Scientist: The surface this nanobody covers on ferrous iron transport protein A, from Eubacteriales, takes in strands, loops and neighbouring helices.

The target sequence is: MQALTEIKPGESCTVKWMVTGARIAEWMEKHSITEGSRIRVIQNCMGDLIIGTEKEKVAVGREIAFRIKV

The starting nanobody is: QVQLQESGGGLVQAGGSLRLSCAASGNISSIRTMGWYRQAPGKERELVASIRSNGRTIYADSVKGRFTISRDNAKNTVYLQMNSLKPEDTAVYYCAALRVEGTLDDGGFIGVELYWGQGTQVTVSS

Predicted complex (target, then binder):
Amino acid sequence: MQALTEIKPGESCTVKWMVTGARIAEWMEKHSITEGSRIRVIQNCMGDLIIGTEKEKVAVGREIAFRIKV
Amino acid sequence: QVQLQESGGGLVQAGGSLRLSCAASGNISSIRTMGWYRQAPGKERELVASIRSNGRTIYADSVKGRFTISRDNAKNTVYLQMNSLKPEDTAVYYCAALRVEGTLDDGGFIGVELYWGQGTQVTVSS
Repeated sequence: MQALTEIKPGESCTVKWMVTGARIAEWMEKHSITEGSRIRVIQNCMGDLIIGTEKEKVAVGREIAFRIKV
Repeated sequence: QVQLQESGGGLVQAGGSLRLSCAASGNISSIRTMGWYRQAPGKERELVASIRSNGRTIYADSVKGRFTISRDNAKNTVYLQMNSLKPEDTAVYYCAALRVEGTLDDGGFIGVELYWGQGTQVTVSS
């Protein structure tokens, strides 16, 4: 089990669990990022991760990405 | 739109110093992070340093202890102080800015746009 920040650009992974506050968890769920979700790391952009879900591309700040285990 | 204007590049002897500047203009209220990338001939563009609006910084291992990034929020300008320069630091240095929208915290953003400057040449002679 590793943090999302350790996944190389171009690789996909499955979210195993997250440690976030309710407000951020709601945002993630709205964007299809929940336990069991398949996501692709597209780019590391000056510390933030650009990720792809089935529907869209979103950015996740480094501090939150560290709390997402895959 | 965000426009980035770099300055401060040039030719310097090994062991010397340069200070790069990058001024941002246009729609700058949503810029989350600014920083510097560099690209040497035949190599991929690499992150050198970045600074977030909250002051947090990231440095490439190859420049830690020699380069310092700083930000003047009043001027919307970032600086890269480059000390103890080596010939391997020779590259075109590009300013970059990450603009984001639709965020609540450090968690998630949509409307992610990455802007680049035109680049400034830094040449370190032996």

Numbering runs sequentially along each chain, without an antibody scheme. How does the binder sit?

Colleague: Its Thr33, Tyr37, Leu47, Ser50 and Ala96 surround the target's Met46. CDR3 lies along the target strand bearing Val58 and Ala59, and binder arginines pair with the target's Asp48 and Glu63. Every structure and binding effect here is computed, not measured. Each variant is compared with the reference, the best design up to that point.

Scientist: Is lysine in place of Gly107 a stronger binder, a weaker one, or no different?

Colleague: Weaker, by prediction. This CDR3 glycine makes a backbone hydrogen bond to the target's Gly61, and the variant has no reliable pose. A positive charge may be unwelcome near the target's Arg23, Ile24 and Ile64.

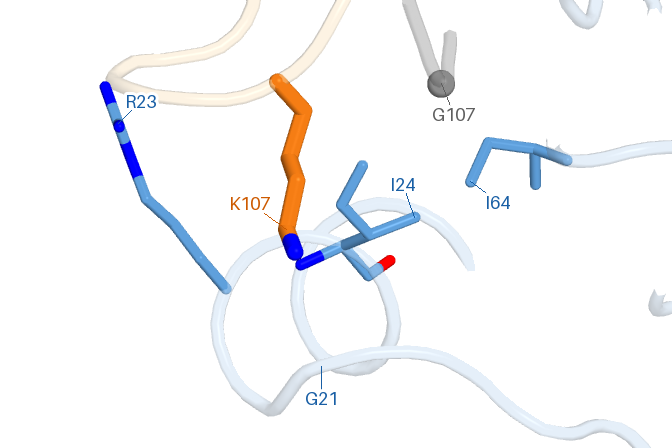
Lysine in place of Gly107, overlaid on the reference pose near target Arg23, Ile24 and Ile64, with the old residue gray, the new orange and the target blue. In every panel, a dashed line is a polar contact in that particular model; only those that persist from model to model count as bonds in the text.

Scientist: Suppose tyrosine goes in place of Arg32. What happens to binding?

Colleague: Predicted binding decreases. The CDR1 arginine rests against the target's Asp48 and forms a salt bridge with it. Tyrosine brings a rigid ring that may fit poorly, though the pose is too uncertain to tell.

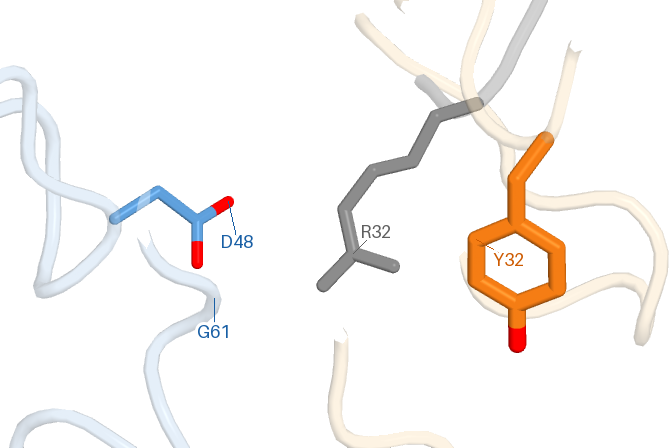
Tyrosine in place of Arg32, with target Asp48 and Gly61.

Scientist: Should I expect tyrosine in place of Gly35 to boost binding?

Colleague: No, expect a decline. Gly35, in CDR1, just grazes the target's Met46. No dependable pose emerges, but a ring here would plausibly fill space the methionine needs.

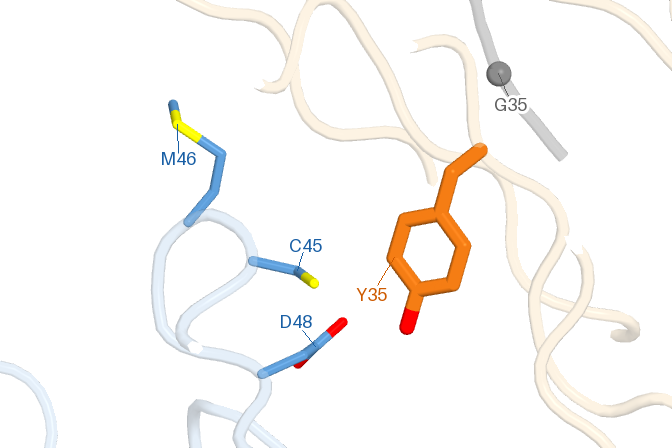
Tyrosine in place of Gly35, with target Cys45, Met46 and Asp48.

Scientist: How does serine in place of Ile110 affect the bound state?

Colleague: It is predicted to be stabilised, and this becomes the reference. The CDR3 isoleucine leans on the target's Val58, whereas serine only brushes target Trp27, His31 and Glu56. The binder's Val112 now reaches Val58, and its Arg52 gains a hydrogen bond to the target's Gly47 backbone. Perhaps the smaller residue lets the loop settle closer.

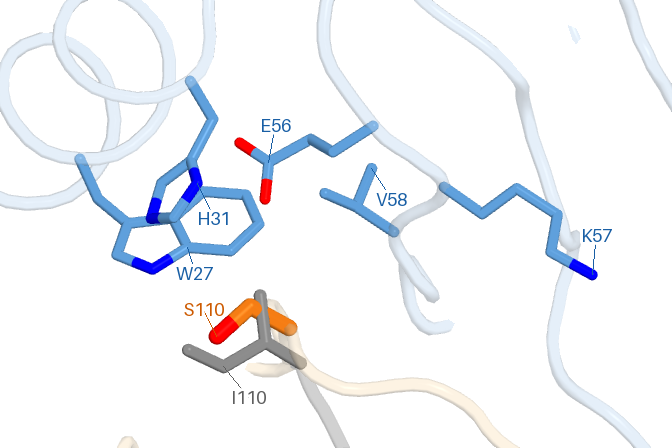
Serine in place of Ile110, with target Trp27, His31, Glu56 and Val58.

Scientist: Where does asparagine in place of Ser50 fall: stronger, weaker or unchanged?

Colleague: Much weaker in the prediction, with no trustworthy pose. Ser50, in CDR2, lines the pocket for the target's Met46. A longer polar side chain probably crowds that greasy methionine.

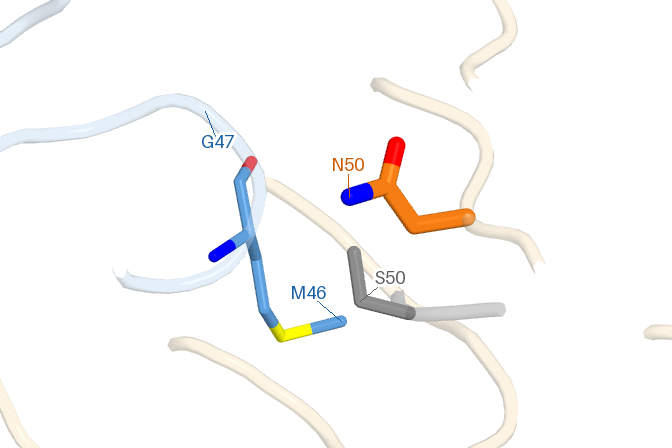
Asparagine in place of Ser50, with target Met46 and Gly47.

Scientist: What happens with proline in place of Gly35?

Colleague: Predicted binding drops sharply, and the placement is again uncertain. Proline adds bulk beside the target's Met46 and removes a backbone hydrogen-bond donor, which could disturb the nanobody's own strand.

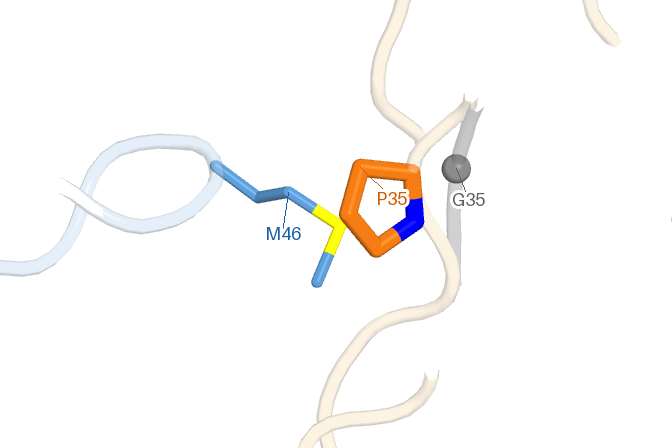
Proline in place of Gly35, overlaid on the reference pose beside target Met46.

Scientist: Would glutamate in place of Gly108, with leucine in place of Phe109, give a boost?

Colleague: No, expect little change, so neither is kept. In CDR3, Glu108 touches and hydrogen-bonds to the target's Trp27, which glycine only skims. Leu109 keeps the backbone bond to target Ala59 and adds contact with Asp48, Val60 and Gly61. However, the binder's Leu104 leaves Trp27, Val112 leaves Val58, and Arg52 loses its bond to Gly47. Gains and losses may cancel.

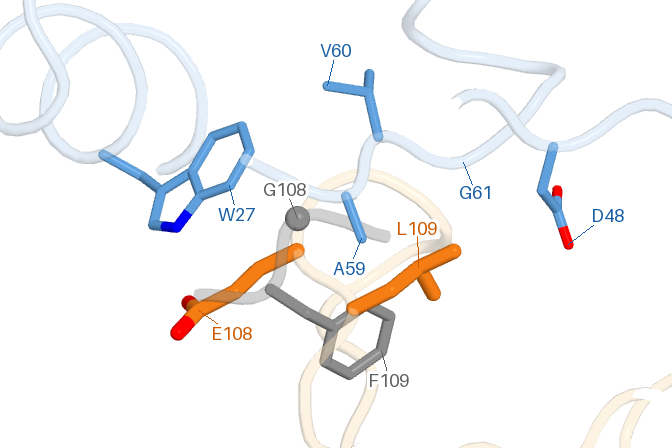
Glutamate in place of Gly108 and leucine in place of Phe109, with target Trp27, Asp48, Ala59, Val60 and Gly61.

Scientist: How would you characterise the bound state with proline in place of Val112?

Colleague: Stabilised, by prediction, and the proline joins Ser110 in the reference. It keeps valine's contacts with the target's Ile50, Val58 and Ala59 and adds Lys57. Its nonpolar ring seems to suit these strands and may also stiffen CDR3 in a useful shape.

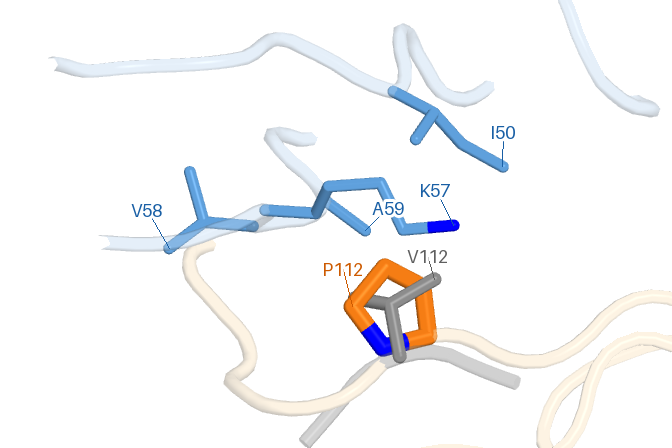
Proline in place of Val112, with target Ile50, Lys57, Val58 and Ala59.

Scientist: Stronger, weaker or the same for valine in place of both Gly107 and Pro112?

Colleague: The prediction is weaker. Val107 meets the target's Ile24 and Ile64 but loses the backbone bond to Gly61. Val112 touches the same residues as proline, though with a freer backbone. Since this also undoes a favourable swap, Val107 cannot be blamed alone.

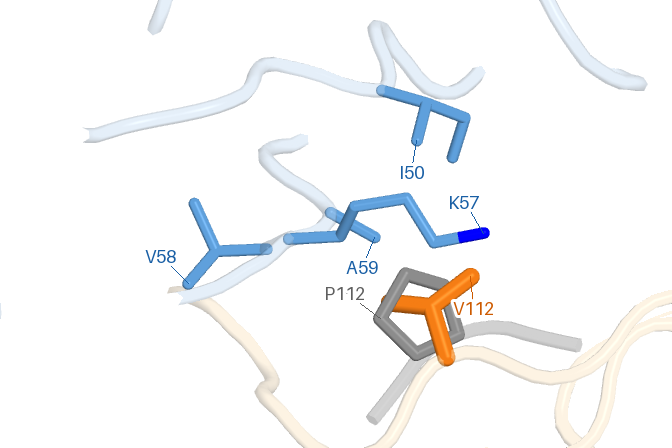
Valine in place of Pro112, with target Ile50, Lys57, Val58 and Ala59.

Scientist: Say asparagine goes in place of Gly111 and serine in place of Pro112. What then?

Colleague: Computed binding falls steeply. Gly111 grazes the target's Lys57, while asparagine finds no lasting partner. Ser112 keeps only faint contact with target Ile50 and Ala59, and the binder's Arg52 loses its bond to Gly47. Lost nonpolar contact is a likely cause, but either swap could contribute.

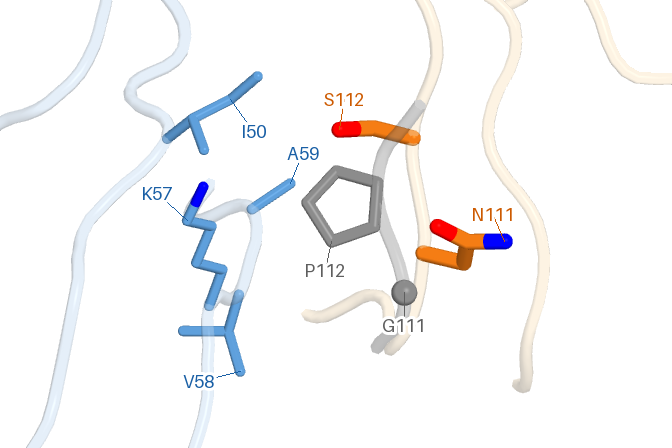
Asparagine in place of Gly111 and serine in place of Pro112, with target Ile50, Lys57, Val58 and Ala59.

Scientist: Is a boost likely from aspartate in place of Ser50 and methionine in place of Arg56?

Colleague: No, a large decline is predicted, with no settled pose. Aspartate would put a charge against the target's Met46, and methionine removes a CDR2 charge that lightly touches target Glu63. The asparagine result makes me suspect position 50, though this pair cannot prove it.

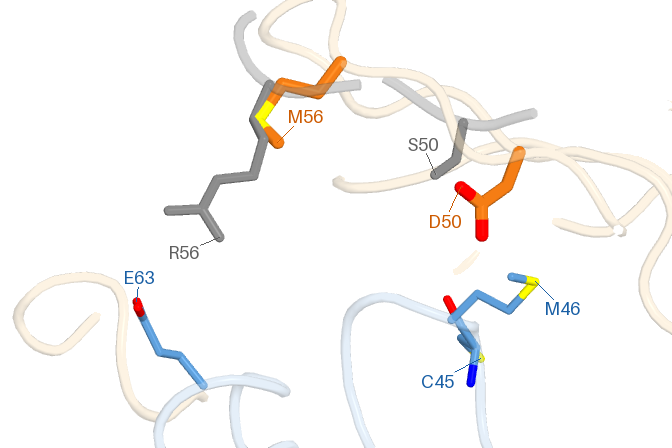
Aspartate in place of Ser50 and methionine in place of Arg56, with target Cys45, Met46 and Glu63.

Scientist: What does glycine in place of Leu98 do to the bound state?

Colleague: It is strongly destabilised in the prediction, and the pose becomes unreliable. Leu98, early in CDR3, sits against the target's Cys45 and Asp48. Glycine would probably leave a hollow there and loosen the loop.

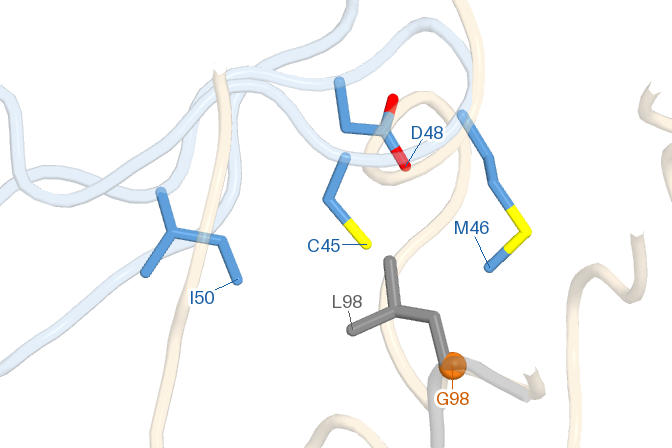
Glycine in place of Leu98, overlaid on the reference pose near target Cys45, Met46, Asp48 and Ile50.

Scientist: How would you sort serine in place of Asn54, together with tyrosine in place of Leu114?

Colleague: As a much weaker predicted binder. Position 54, in CDR2, has no stable target contact either way. In CDR3, Tyr114 extends leucine's contact with the target's Cys45 to Gln43 and Ile50. Yet the binder's Arg52 loses both its Gly47 bond and its salt bridge to Glu63. The larger ring may shift the binder, although the swaps are not separated.

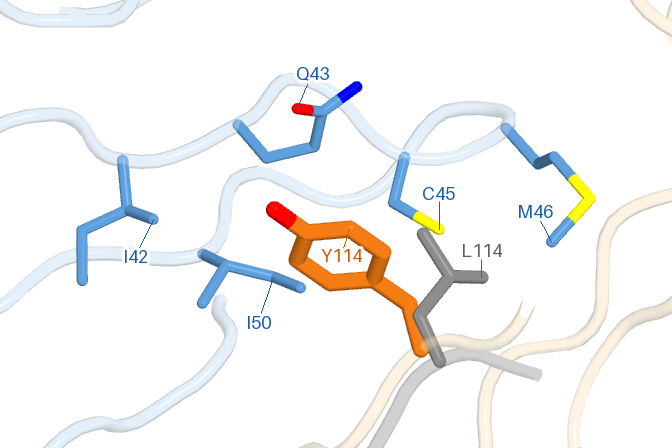
Tyrosine in place of Leu114, with target Gln43, Cys45 and Ile50.

Scientist: What happens to binding with leucine in place of both Gly107 and Gly108?

Colleague: Predicted binding increases, and both enter the reference. Leu107 keeps the backbone bond to the target's Gly61 and adds contact with Ile64. Where Gly108 makes only glancing contact, leucine nestles among target Ile24, Trp27, Met28, Val60 and Ile64. The binder's Leu104 also gains Arg23 and Ile24.

There are costs: the binder's Arg52 loses its links to Gly47 and Glu63, and Arg32 lies less snugly against Asp48. Covering this hydrophobic patch apparently outweighs them, with the credit belonging to the pair.

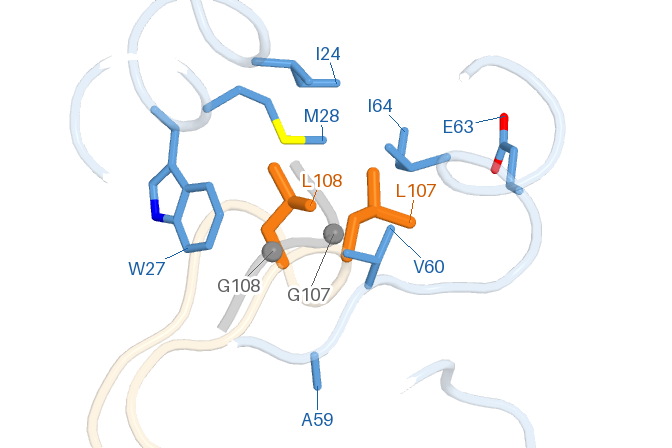
Leucine in place of Gly107 and Gly108, with target Ile24, Trp27, Met28, Val60 and Ile64.

Scientist: Should serine in place of Arg56, with proline in place of Asp106, improve binding?

Colleague: No, expect a steep decline. Neither position holds the target steadily before or after, but the binder's Leu104 comes away from target Arg23 and Ile24. That suggests a change in the shape of CDR3.

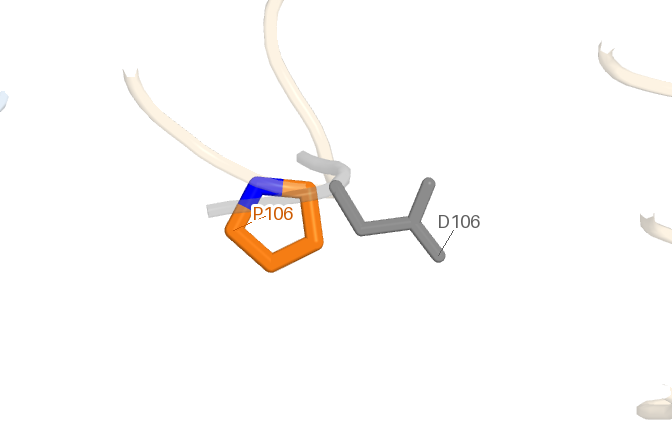
Proline in place of Asp106, with no target residue near enough to draw.

Scientist: How does the bound state fare with proline in place of Asp106 and asparagine in place of Leu114?

Colleague: It is predicted to be greatly destabilised, without a credible pose. Asparagine would replace leucine's nonpolar contact with the target's Cys45 with a polar group, but the accompanying proline obscures its effect.

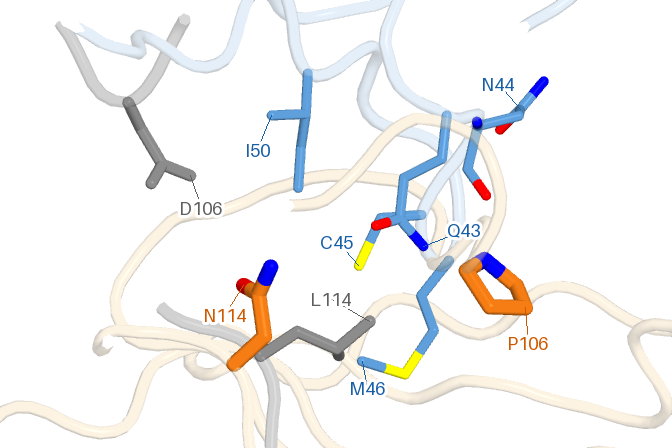
Proline in place of Asp106 and asparagine in place of Leu114, overlaid on the reference pose near target Gln43, Cys45 and Ile50.

Scientist: And proline in place of Asp106 alone: stronger, weaker or unchanged?

Colleague: Much weaker by prediction, again with an uncertain pose. The proline could therefore account for both preceding declines. Asp106 has no steady target contact, so I infer that proline distorts the turn presenting the binder's Leu104, Leu107 and Leu108.

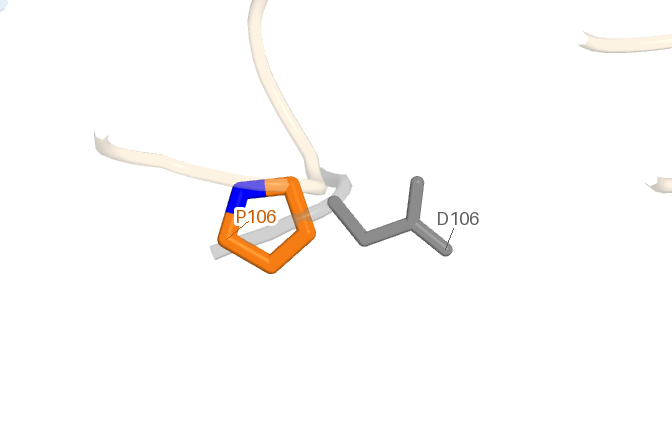
Proline in place of Asp106, with no target residue within drawing range.

Scientist: Suppose asparagine goes in place of Arg32. What does binding do?

Colleague: Predicted binding stays about level, and arginine remains. The salt bridge to the target's Asp48 disappears, but the binder's Ser50 gains a hydrogen bond to the Met46 backbone, while its Arg52 pairs with target Glu63 and Arg56 touches it. These may compensate, so that bridge looks dispensable here.

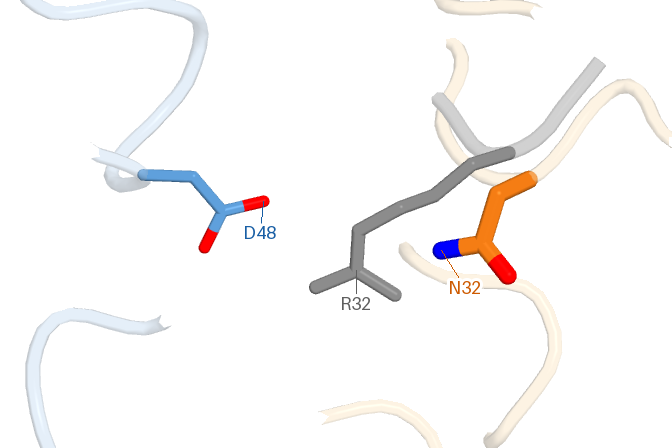
Asparagine in place of Arg32, with target Asp48.

Scientist: Should I expect a boost from phenylalanine in place of Leu107?

Colleague: No, a decline is predicted. Phenylalanine keeps the backbone bond to the target's Gly61 and the contact with Ile64, but the binder's Leu108 loses Ile64. The ring may push its neighbour aside.

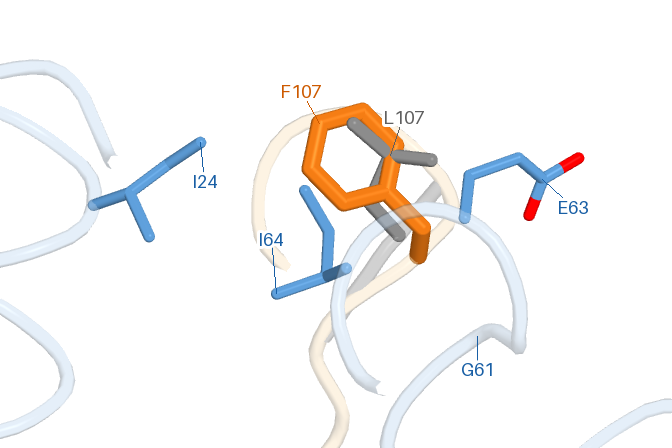
Phenylalanine in place of Leu107, with target Ile24, Gly61, Glu63 and Ile64.

Scientist: Which design comes out best overall?

Colleague: The one carrying Leu107, Leu108, Ser110 and Pro112. It is predicted to bind far better than the start, with moderate confidence in its interface.

Its sequence is: QVQLQESGGGLVQAGGSLRLSCAASGNISSIRTMGWYRQAPGKERELVASIRSNGRTIYADSVKGRFTISRDNAKNTVYLQMNSLKPEDTAVYYCAALRVEGTLDDLLFSGPELYWGQGTQVTVSS

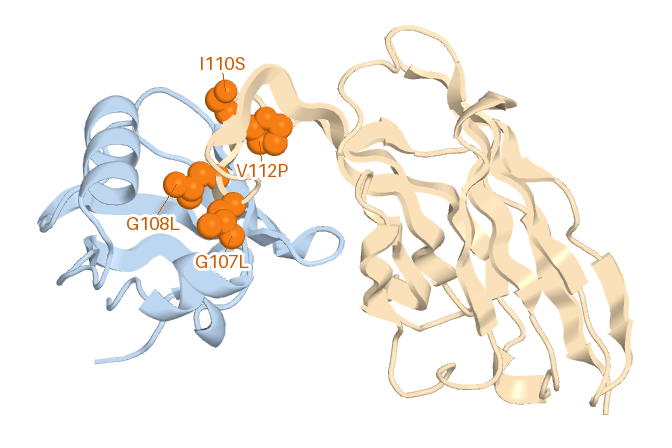
The final complex, with the target pale blue, the binder pale orange and side chains that differ from the start as orange spheres.

Scientist: So what does this target want from a binder?

Colleague: The predictions favour a close pocket around the target's Met46, formed by binder Thr33, Tyr37, Leu47 and Ala96, with Gly35 and Ser50 kept small. They favour leucines at binder positions 98 and 114 against target Cys45, and at 104, 107 and 108 over the helical patch around target Ile24, Trp27 and Ile64.

Along the target's strand, they favour a small serine at binder position 110, proline at 112, and backbone bonds from 107 and 109 to target Gly61 and Ala59. The binder's Asp105 pairs with target Arg23 and its Arg52 with Asp48, though some other salt bridges appear negotiable. Avoid crowding the methionine pocket, stripping the side chain from 98, tyrosine at 32, lysine or phenylalanine at 107, and proline at 106.